User: The target is an IrrE N-terminal-like domain-containing protein from Nitrospirota: MVRIPNKVILPFGYHIMIRQVTDSEMDRQDSNADGIWDNEAKTIYIRKRLPVTRRRYILAHELGHAWLDWQHRYLDDGKARS

The starting antibody Fv, with heavy (HC) and light (LC) chains each numbered sequentially, is: VH: QVQLQESGPGLVKPSETLSLTCTVSGFSVTSSNQHWVRQAPGKGLEWLGVISKSGSTTYNTPFTSRLTISVDTSKNQFSLKLSSVTAADTAVYYCARLHIFPLDHWGQGTLVTVSS VL: EIVLTQSPDFQSVTPKEKVTITCRASQSVDFMLHWYQQKPDQSPKLLIKHASTLLSGIPSRFSGSGSGTDFTLTINSLEAEDAATYYCQQGKELPPTFGQGTKLEIK

The predicted pose of the binder on its target:
Amino acid sequence: MVRIPNKVILPFGYHIMIRQVTDSEMDRQDSNADGIWDNEAKTIYIRKRLPVTRRRYILAHELGHAWLDWQHRYLDDGKARS
Amino acid sequence: QVQLQESGPGLVKPSETLSLTCTVSGFSVTSSNQHWVRQAPGKGLEWLGVISKSGSTTYNTPFTSRLTISVDTSKNQFSLKLSSVTAADTAVYYCARLHIFPLDHWGQGTLVTVSS
Amino acid sequence: EIVLTQSPDFQSVTPKEKVTITCRASQSVDFMLHWYQQKPDQSPKLLIKHASTLLSGIPSRFSGSGSGTDFTLTINSLEAEDAATYYCQQGKELPPTFGQGTKLEIK
């Protein structure tokens, strides 16, 4: 029972949304992409017609971008937070 | 910064071909899908077509026989040709970039008038 | 193709009042609904993407809501510079389509 979650929450109220999209929707953005990280909306988009193991790899890859944004926001101890 | 700028003749005779170029800066024309949209005076927005990152094109149904969209990667430009124009093709023509699903940046638009 | 119907077509509004514009899709567009503002003699400007995500630099008095077929753009406390035509646009499938527009004027 392995499911792709629709949300991941990191400390300090950082919510990452996960949306699965059709091939038609993703192809309008990038026909060569299986996943996209939208930093402004804190949302990961994944092609829903991929095998579940592939979707999990894509999710892990896109979560890497979200982790970098989270680290930038919350781990800069030498400066005023903004 | 992301910018798009339309250029081309502002006046085209009926039955001739309307030809416009969009010059982009702040991003590569091959990094996203590029769109053309038009707006007749006092009217709403009408989607014309798209050229994908790979060079594939899709045109709105009324324009499939008359519209050609192409890209020149060496000049960072994409273009529109609309053949056999009539007065009904008089409009402001916009080029626009698709980024993470919406058309996030638009050119300033160029008015093309079809008249004898 | 997916038809978007906006309501109202036109509205004259007193400054500082709340304005609500609706967009109804002929079939579900999930969250793939975007809002644009077009001031006279200007190109459209993206305000809200994916129904409710406010773009950077857009005043917080703008908000969007909805999913599926029914969507709303709200302006809480209208300002004079908000006089414009507002369009919804679906990005669910090709061809992308726009609503017919809602023109707001300030009394």

All structures and binding effects here are computed, not measured.

In the first round, does HC His99Asp with LC Gly91Ser, Glu93Ser and Leu94Trp improve or worsen binding?

Reply: Neither; the prediction is neutral, so the starting antibody remains the working design. LC Ser91 keeps the backbone hydrogen bond to target Arg28, and LC Trp94 rests against that arginine as leucine does. HC 99 and LC 93 only graze the target either way.

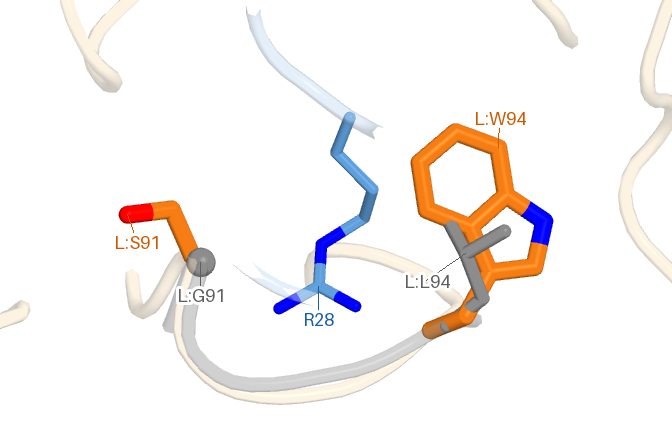
LC Gly91Ser and Leu94Trp beside target Arg28, with old side chains gray, new ones orange and target residues blue. Here and below, any dashes link polar atoms that lie close in one sampled model; the description keeps to bonds found in a majority of the models.

User: True or false: with LC Phe31Asp and Lys49Asp, the antibody binds less well than the working design.

Reply: True, predicted binding is far worse, with no reliable placement on the target. LC Phe31 lies against target Arg19 and Tyr45, while LC Lys49 forms salt bridges with target Asp38 and Glu40. The pair probably sacrifices aromatic packing and turns attraction into repulsion.

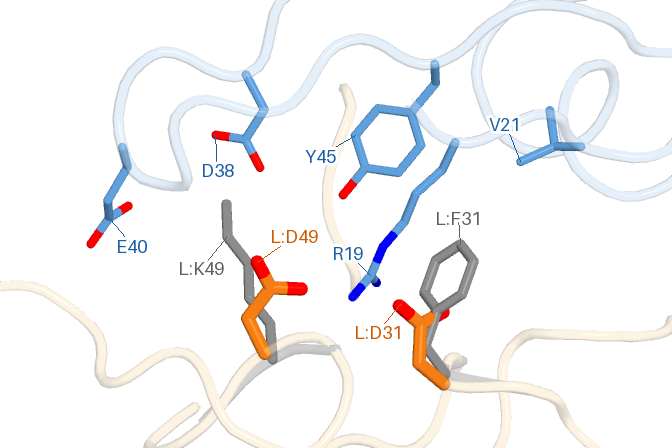
LC Phe31Asp and Lys49Asp with target Arg19, Asp38, Glu40 and Tyr45.

User: Label HC Ser54Glu as gain, loss or neutral.

Reply: Neutral in the prediction, so it is not kept. This CDR-H2 serine has no steady partner. Glutamate adds a hydrogen bond to target Ser31 but approaches the negative target Asp30, and the effects may cancel.

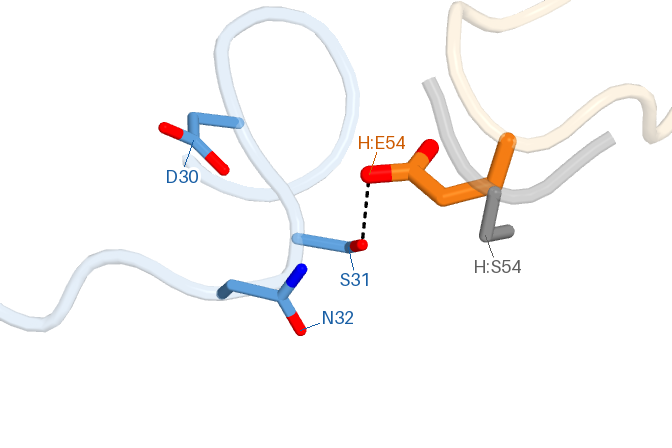
HC Ser54Glu with target Asp30, Ser31 and Asn32.

User: Is HC Lys53Glu with LC Leu54Ile worth synthesizing for tighter binding?

Reply: No, it is predicted to bind far worse, and no dependable complex emerges. HC Lys53 forms a salt bridge with target Asp30, whereas LC Leu54 only brushes target Glu40. The charge reversal is the likelier cause, though it is not tested alone.

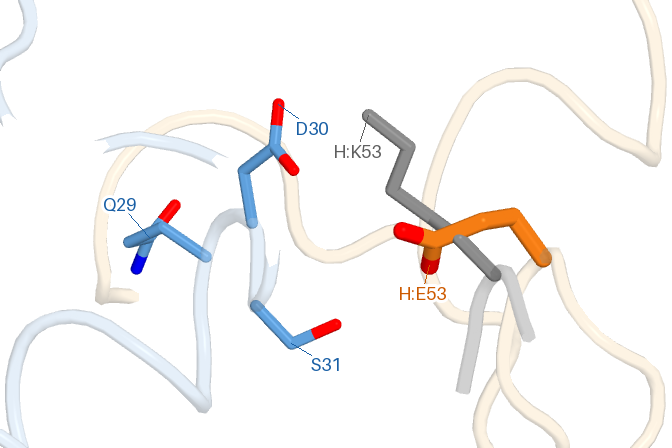
HC Lys53Glu with target Gln29, Asp30 and Ser31.

User: Is HC Leu98Ile with LC Gly91Ile expected to increase affinity?

Reply: No; a large decrease is expected, with the binding arrangement uncertain. HC Leu98 sits against target Gln29, and the LC Gly91 backbone bonds to target Arg28. Serine appears tolerated at LC 91, but bulkier isoleucine may crowd it; altered branching at HC 98 could also matter.

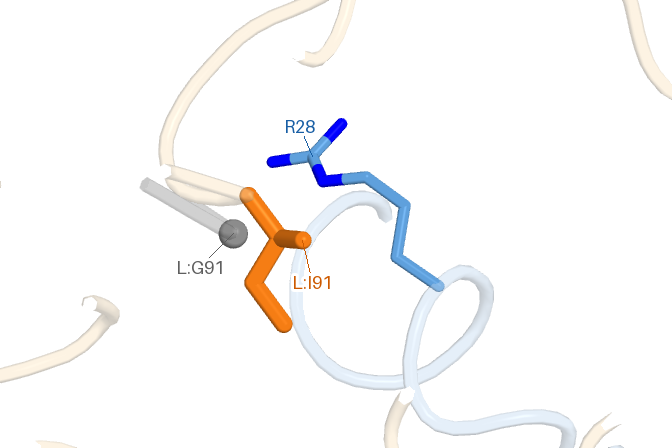
LC Gly91Ile beside target Arg28.

User: Is LC Leu55Asn a stronger or weaker binder than the working design?

Reply: Much weaker, by prediction, with no trustworthy docking. This CDR-L2 leucine hardly reaches target Glu40, so its contacts do not explain the loss.

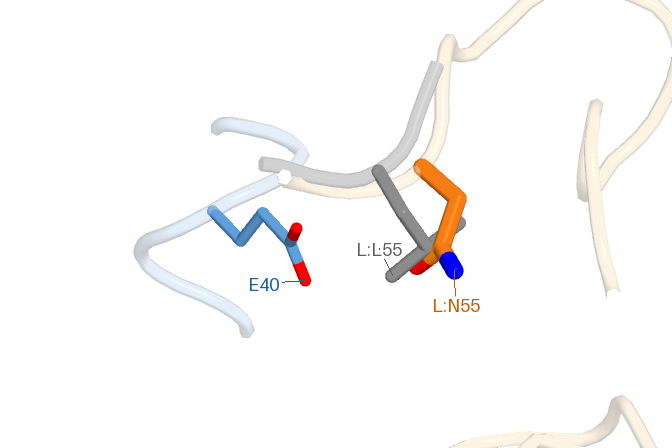
LC Leu55Asn beside target Glu40.

User: Does LC Leu94Ser improve or worsen binding?

Reply: It improves predicted binding and enters the working design. This CDR-L3 position trades packing against target Arg28 for a backbone hydrogen bond with target Ser24. Elsewhere, HC Leu98 now meets target Arg28, and LC Asp30 no longer sits near the like-charged target Glu25. The smaller residue may let the interface settle differently.

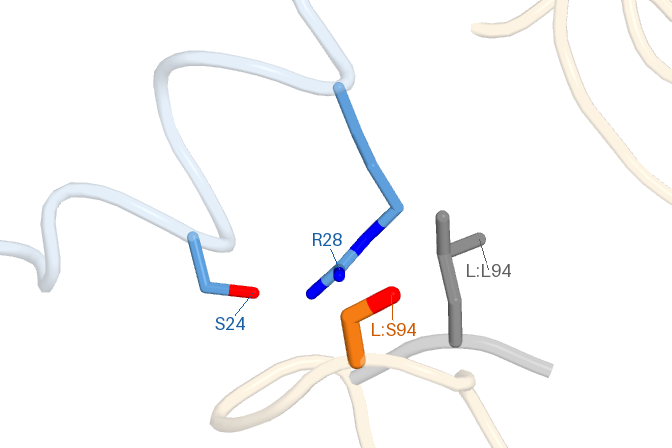
LC Leu94Ser with target Ser24 and Arg28.

User: True or false: LC Phe31Trp with Met32Lys weakens binding.

Reply: True, the predicted loss is large, leaving no clear binding mode. In CDR-L1, Phe31 covers target Arg19, Gln20 and Val21, while Met32 meets target Val21, Thr22 and Glu25. A larger ring or a partly buried charge could disturb that fit.

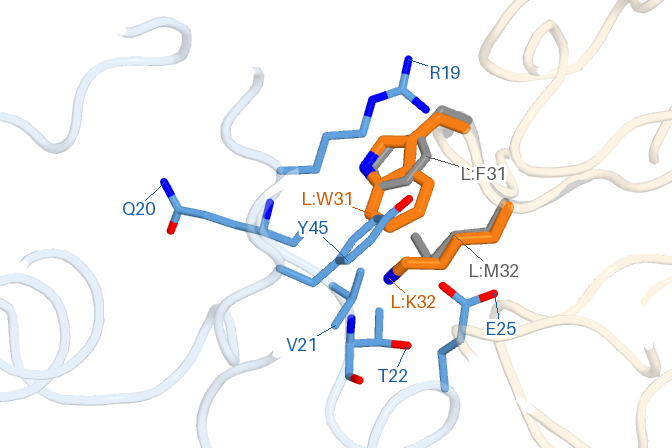
LC Phe31Trp and Met32Lys with target Arg19, Val21, Thr22 and Glu25.

User: Gain, loss or neutral: HC Asn33His, Leu98Glu and Phe101His with LC Met32Lys?

Reply: A large predicted loss, without a credible complex. HC Phe101 nestles among target Val21, Glu25, Met26, Gln29 and Tyr45, and HC Asn33 bonds to the backbone of target Asp27 and Arg28. Both are replaced while two other packing residues become charged, so the blame cannot be assigned.

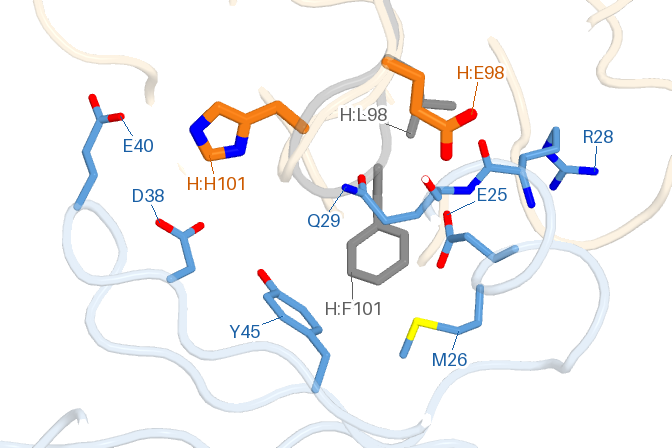
HC Phe101His and Leu98Glu with target Met26, Arg28, Gln29 and Tyr45.

User: Is HC Phe101Lys with LC Ser56Arg worth making?

Reply: No, modelled binding is far worse and the antibody's position is unresolved. Lysine puts a charge where the CDR-H3 ring meets target Met26 and Tyr45, which is probably costly. Arginine may also disturb the backbone hydrogen bond between LC 56 and target Glu40.

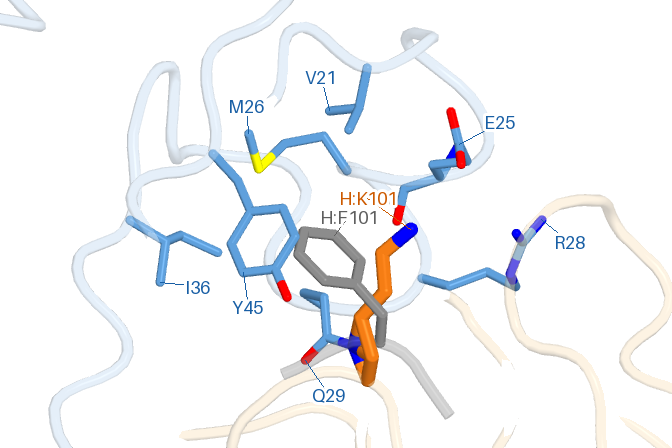
HC Phe101Lys with target Val21, Met26, Gln29 and Tyr45.

User: Should HC Phe101Trp with LC Pro96Asp increase affinity?

Reply: Yes, a large increase is expected, and both join the working design. Tryptophan keeps most of phenylalanine's packing, and its ring NH allows a hydrogen bond to the backbone of target Glu25. LC Asp96 replaces proline's packing against target Arg28 with a salt bridge. Either or both could supply the gain.

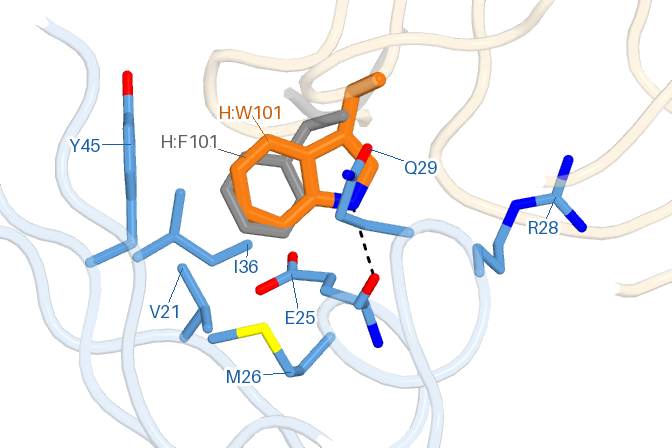
HC Phe101Trp with target Glu25, Met26, Gln29 and Tyr45.

User: Stronger or weaker: HC Ser56Arg and Trp101Phe with LC Gly91Ser and Ser94Asp?

Reply: Far weaker in the prediction. HC Phe101 lacks tryptophan's contacts with target Glu25 and Met26, and LC 91 loses its backbone bond to target Arg28. These losses seem to outweigh a new salt bridge from LC Asp94 to that arginine. HC 56 has no steady contact either way.

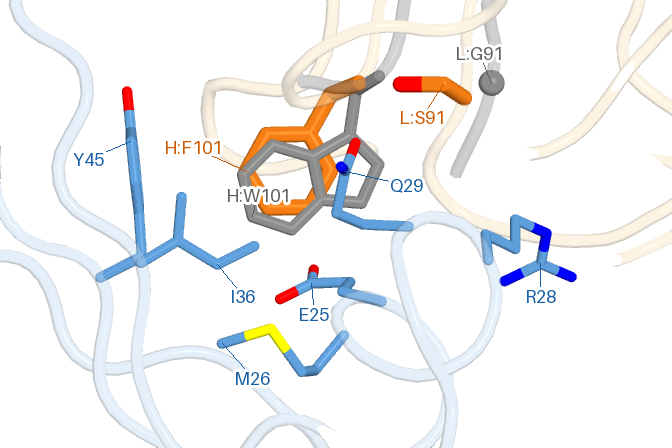
HC Trp101Phe and LC Gly91Ser with target Glu25, Met26 and Arg28.

User: Does HC Ser52Asn with LC Asp30Ser, Met32Tyr and Glu93Ser improve or worsen binding?

Reply: It improves computed binding, and all four carry forward. LC Tyr32 still lies against target Glu25 and adds a hydrogen bond to it, while LC Ser30 removes a negative charge beside it. These are plausible contributors, since HC 52 and LC 93 make little or no contact, but neither is isolated.

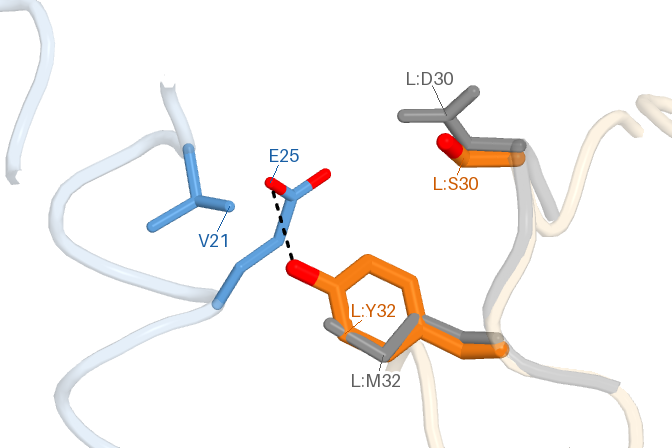
LC Met32Tyr and Asp30Ser with target Val21 and Glu25.

User: True or false: HC Lys53Arg and Trp101Ile with LC Tyr32Gly and Thr53Trp weakens binding.

Reply: True, predicted binding falls sharply and no convincing arrangement remains. Both rings that hydrogen-bond to target Glu25 disappear, a likely cost. Arginine preserves the charge facing target Asp30, but tryptophan may be too bulky where LC Thr53 meets target Ala41.

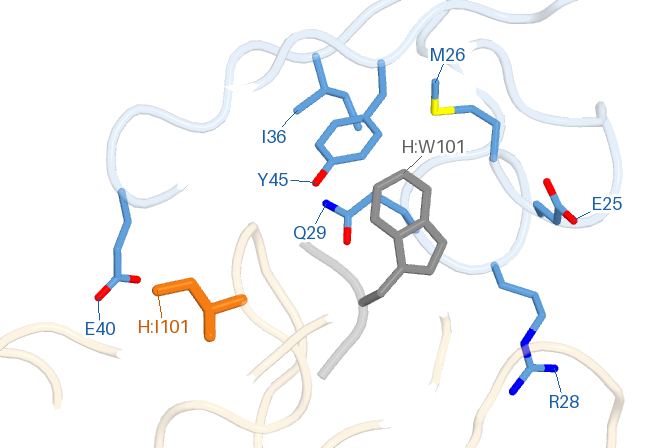
HC Trp101Ile with target Glu25, Met26, Gln29 and Tyr45.

User: Label HC Trp101Asn with LC Ser93Tyr as gain, loss or neutral.

Reply: A large computed loss. HC Asn101 gives up tryptophan's packing and hydrogen bonds and merely skims target Glu40, while HC Asn33 loses its bond to target Arg28. LC 93 stays peripheral, which points toward the missing tryptophan.

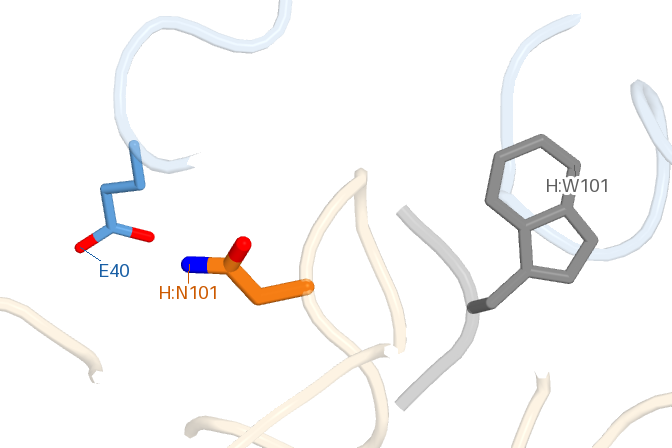
HC Trp101Asn with target Glu40.

User: Is HC Ser54Glu with Pro102Ser worth synthesizing?

Reply: Probably not; predicted binding is about unchanged, so the working design stays. HC Glu54 gains hydrogen bonds to target Ser31 and Asn32 but again approaches target Asp30, perhaps offsetting them. Neither residue at HC 102 steadily touches the target.

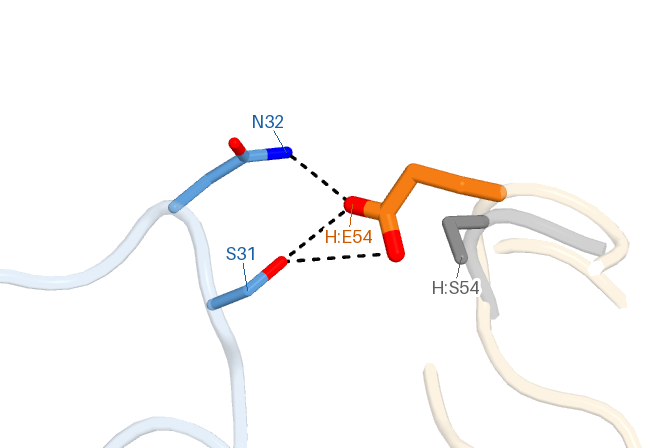
HC Ser54Glu with target Ser31 and Asn32.

User: Is LC Ser52Thr expected to increase affinity?

Reply: No; no real change is expected, and the mutation is not kept. Neither side chain at this CDR-L2 position has a lasting target contact.

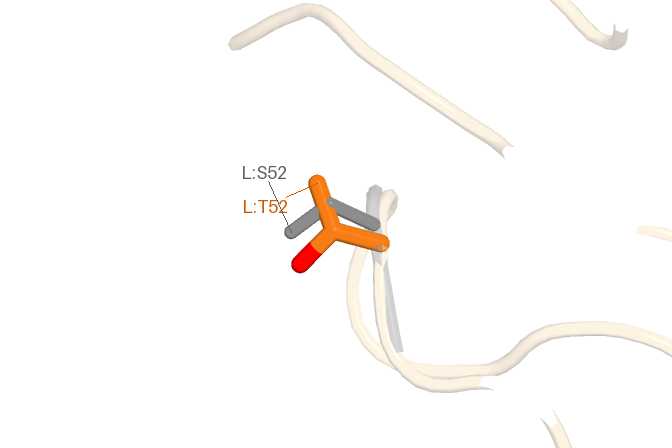
LC Ser52Thr, with no target residue close enough to draw.

User: Which design comes out best overall?

Reply: The one carrying HC Ser52Asn and Phe101Trp with LC Asp30Ser, Met32Tyr, Glu93Ser, Leu94Ser and Pro96Asp. It is predicted to bind far better than the start, through a confidently modelled interface: VH: QVQLQESGPGLVKPSETLSLTCTVSGFSVTSSNQHWVRQAPGKGLEWLGVINKSGSTTYNTPFTSRLTISVDTSKNQFSLKLSSVTAADTAVYYCARLHIWPLDHWGQGTLVTVSS VL: EIVLTQSPDFQSVTPKEKVTITCRASQSVSFYLHWYQQKPDQSPKLLIKHASTLLSGIPSRFSGSGSGTDFTLTINSLEAEDAATYYCQQGKSSPDTFGQGTKLEIK

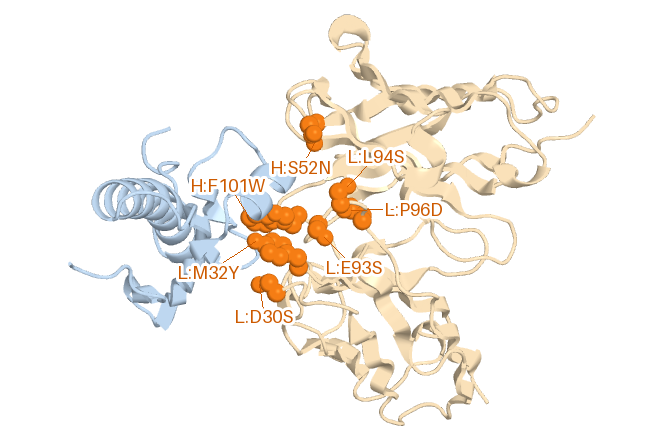
The final complex, with the target pale blue, the antibody pale orange and side chains that differ from the start as orange spheres.

User: What does this target want from a binder?

Reply: The predictions favor a large aromatic at HC 101, preferably tryptophan, lying against target Met26 and Tyr45 and hydrogen-bonding with target Glu25 and Gln29. LC Phe31 and Tyr32 extend the aromatic packing, and HC Leu98 supports target Gln29.

They also favor complementary charges: LC Asp96 for target Arg28, HC Lys53 for target Asp30, LC Lys49 for target Asp38 and Glu40, and LC Lys92 for target Glu25, with a neutral LC 30 nearby. Small residues suit CDR-L3, with glycine at LC 91 and serine at LC 94; the latter is the only gain traced to a single mutation.

The predictions argue against acids replacing HC Lys53 or LC Lys49, smaller or charged residues at HC 101, lysine or glycine at LC 32, and bulk at LC 91, although these warnings all come from combined mutations. They also favor keeping LC Leu55, where asparagine alone causes a large predicted loss despite minimal target contact.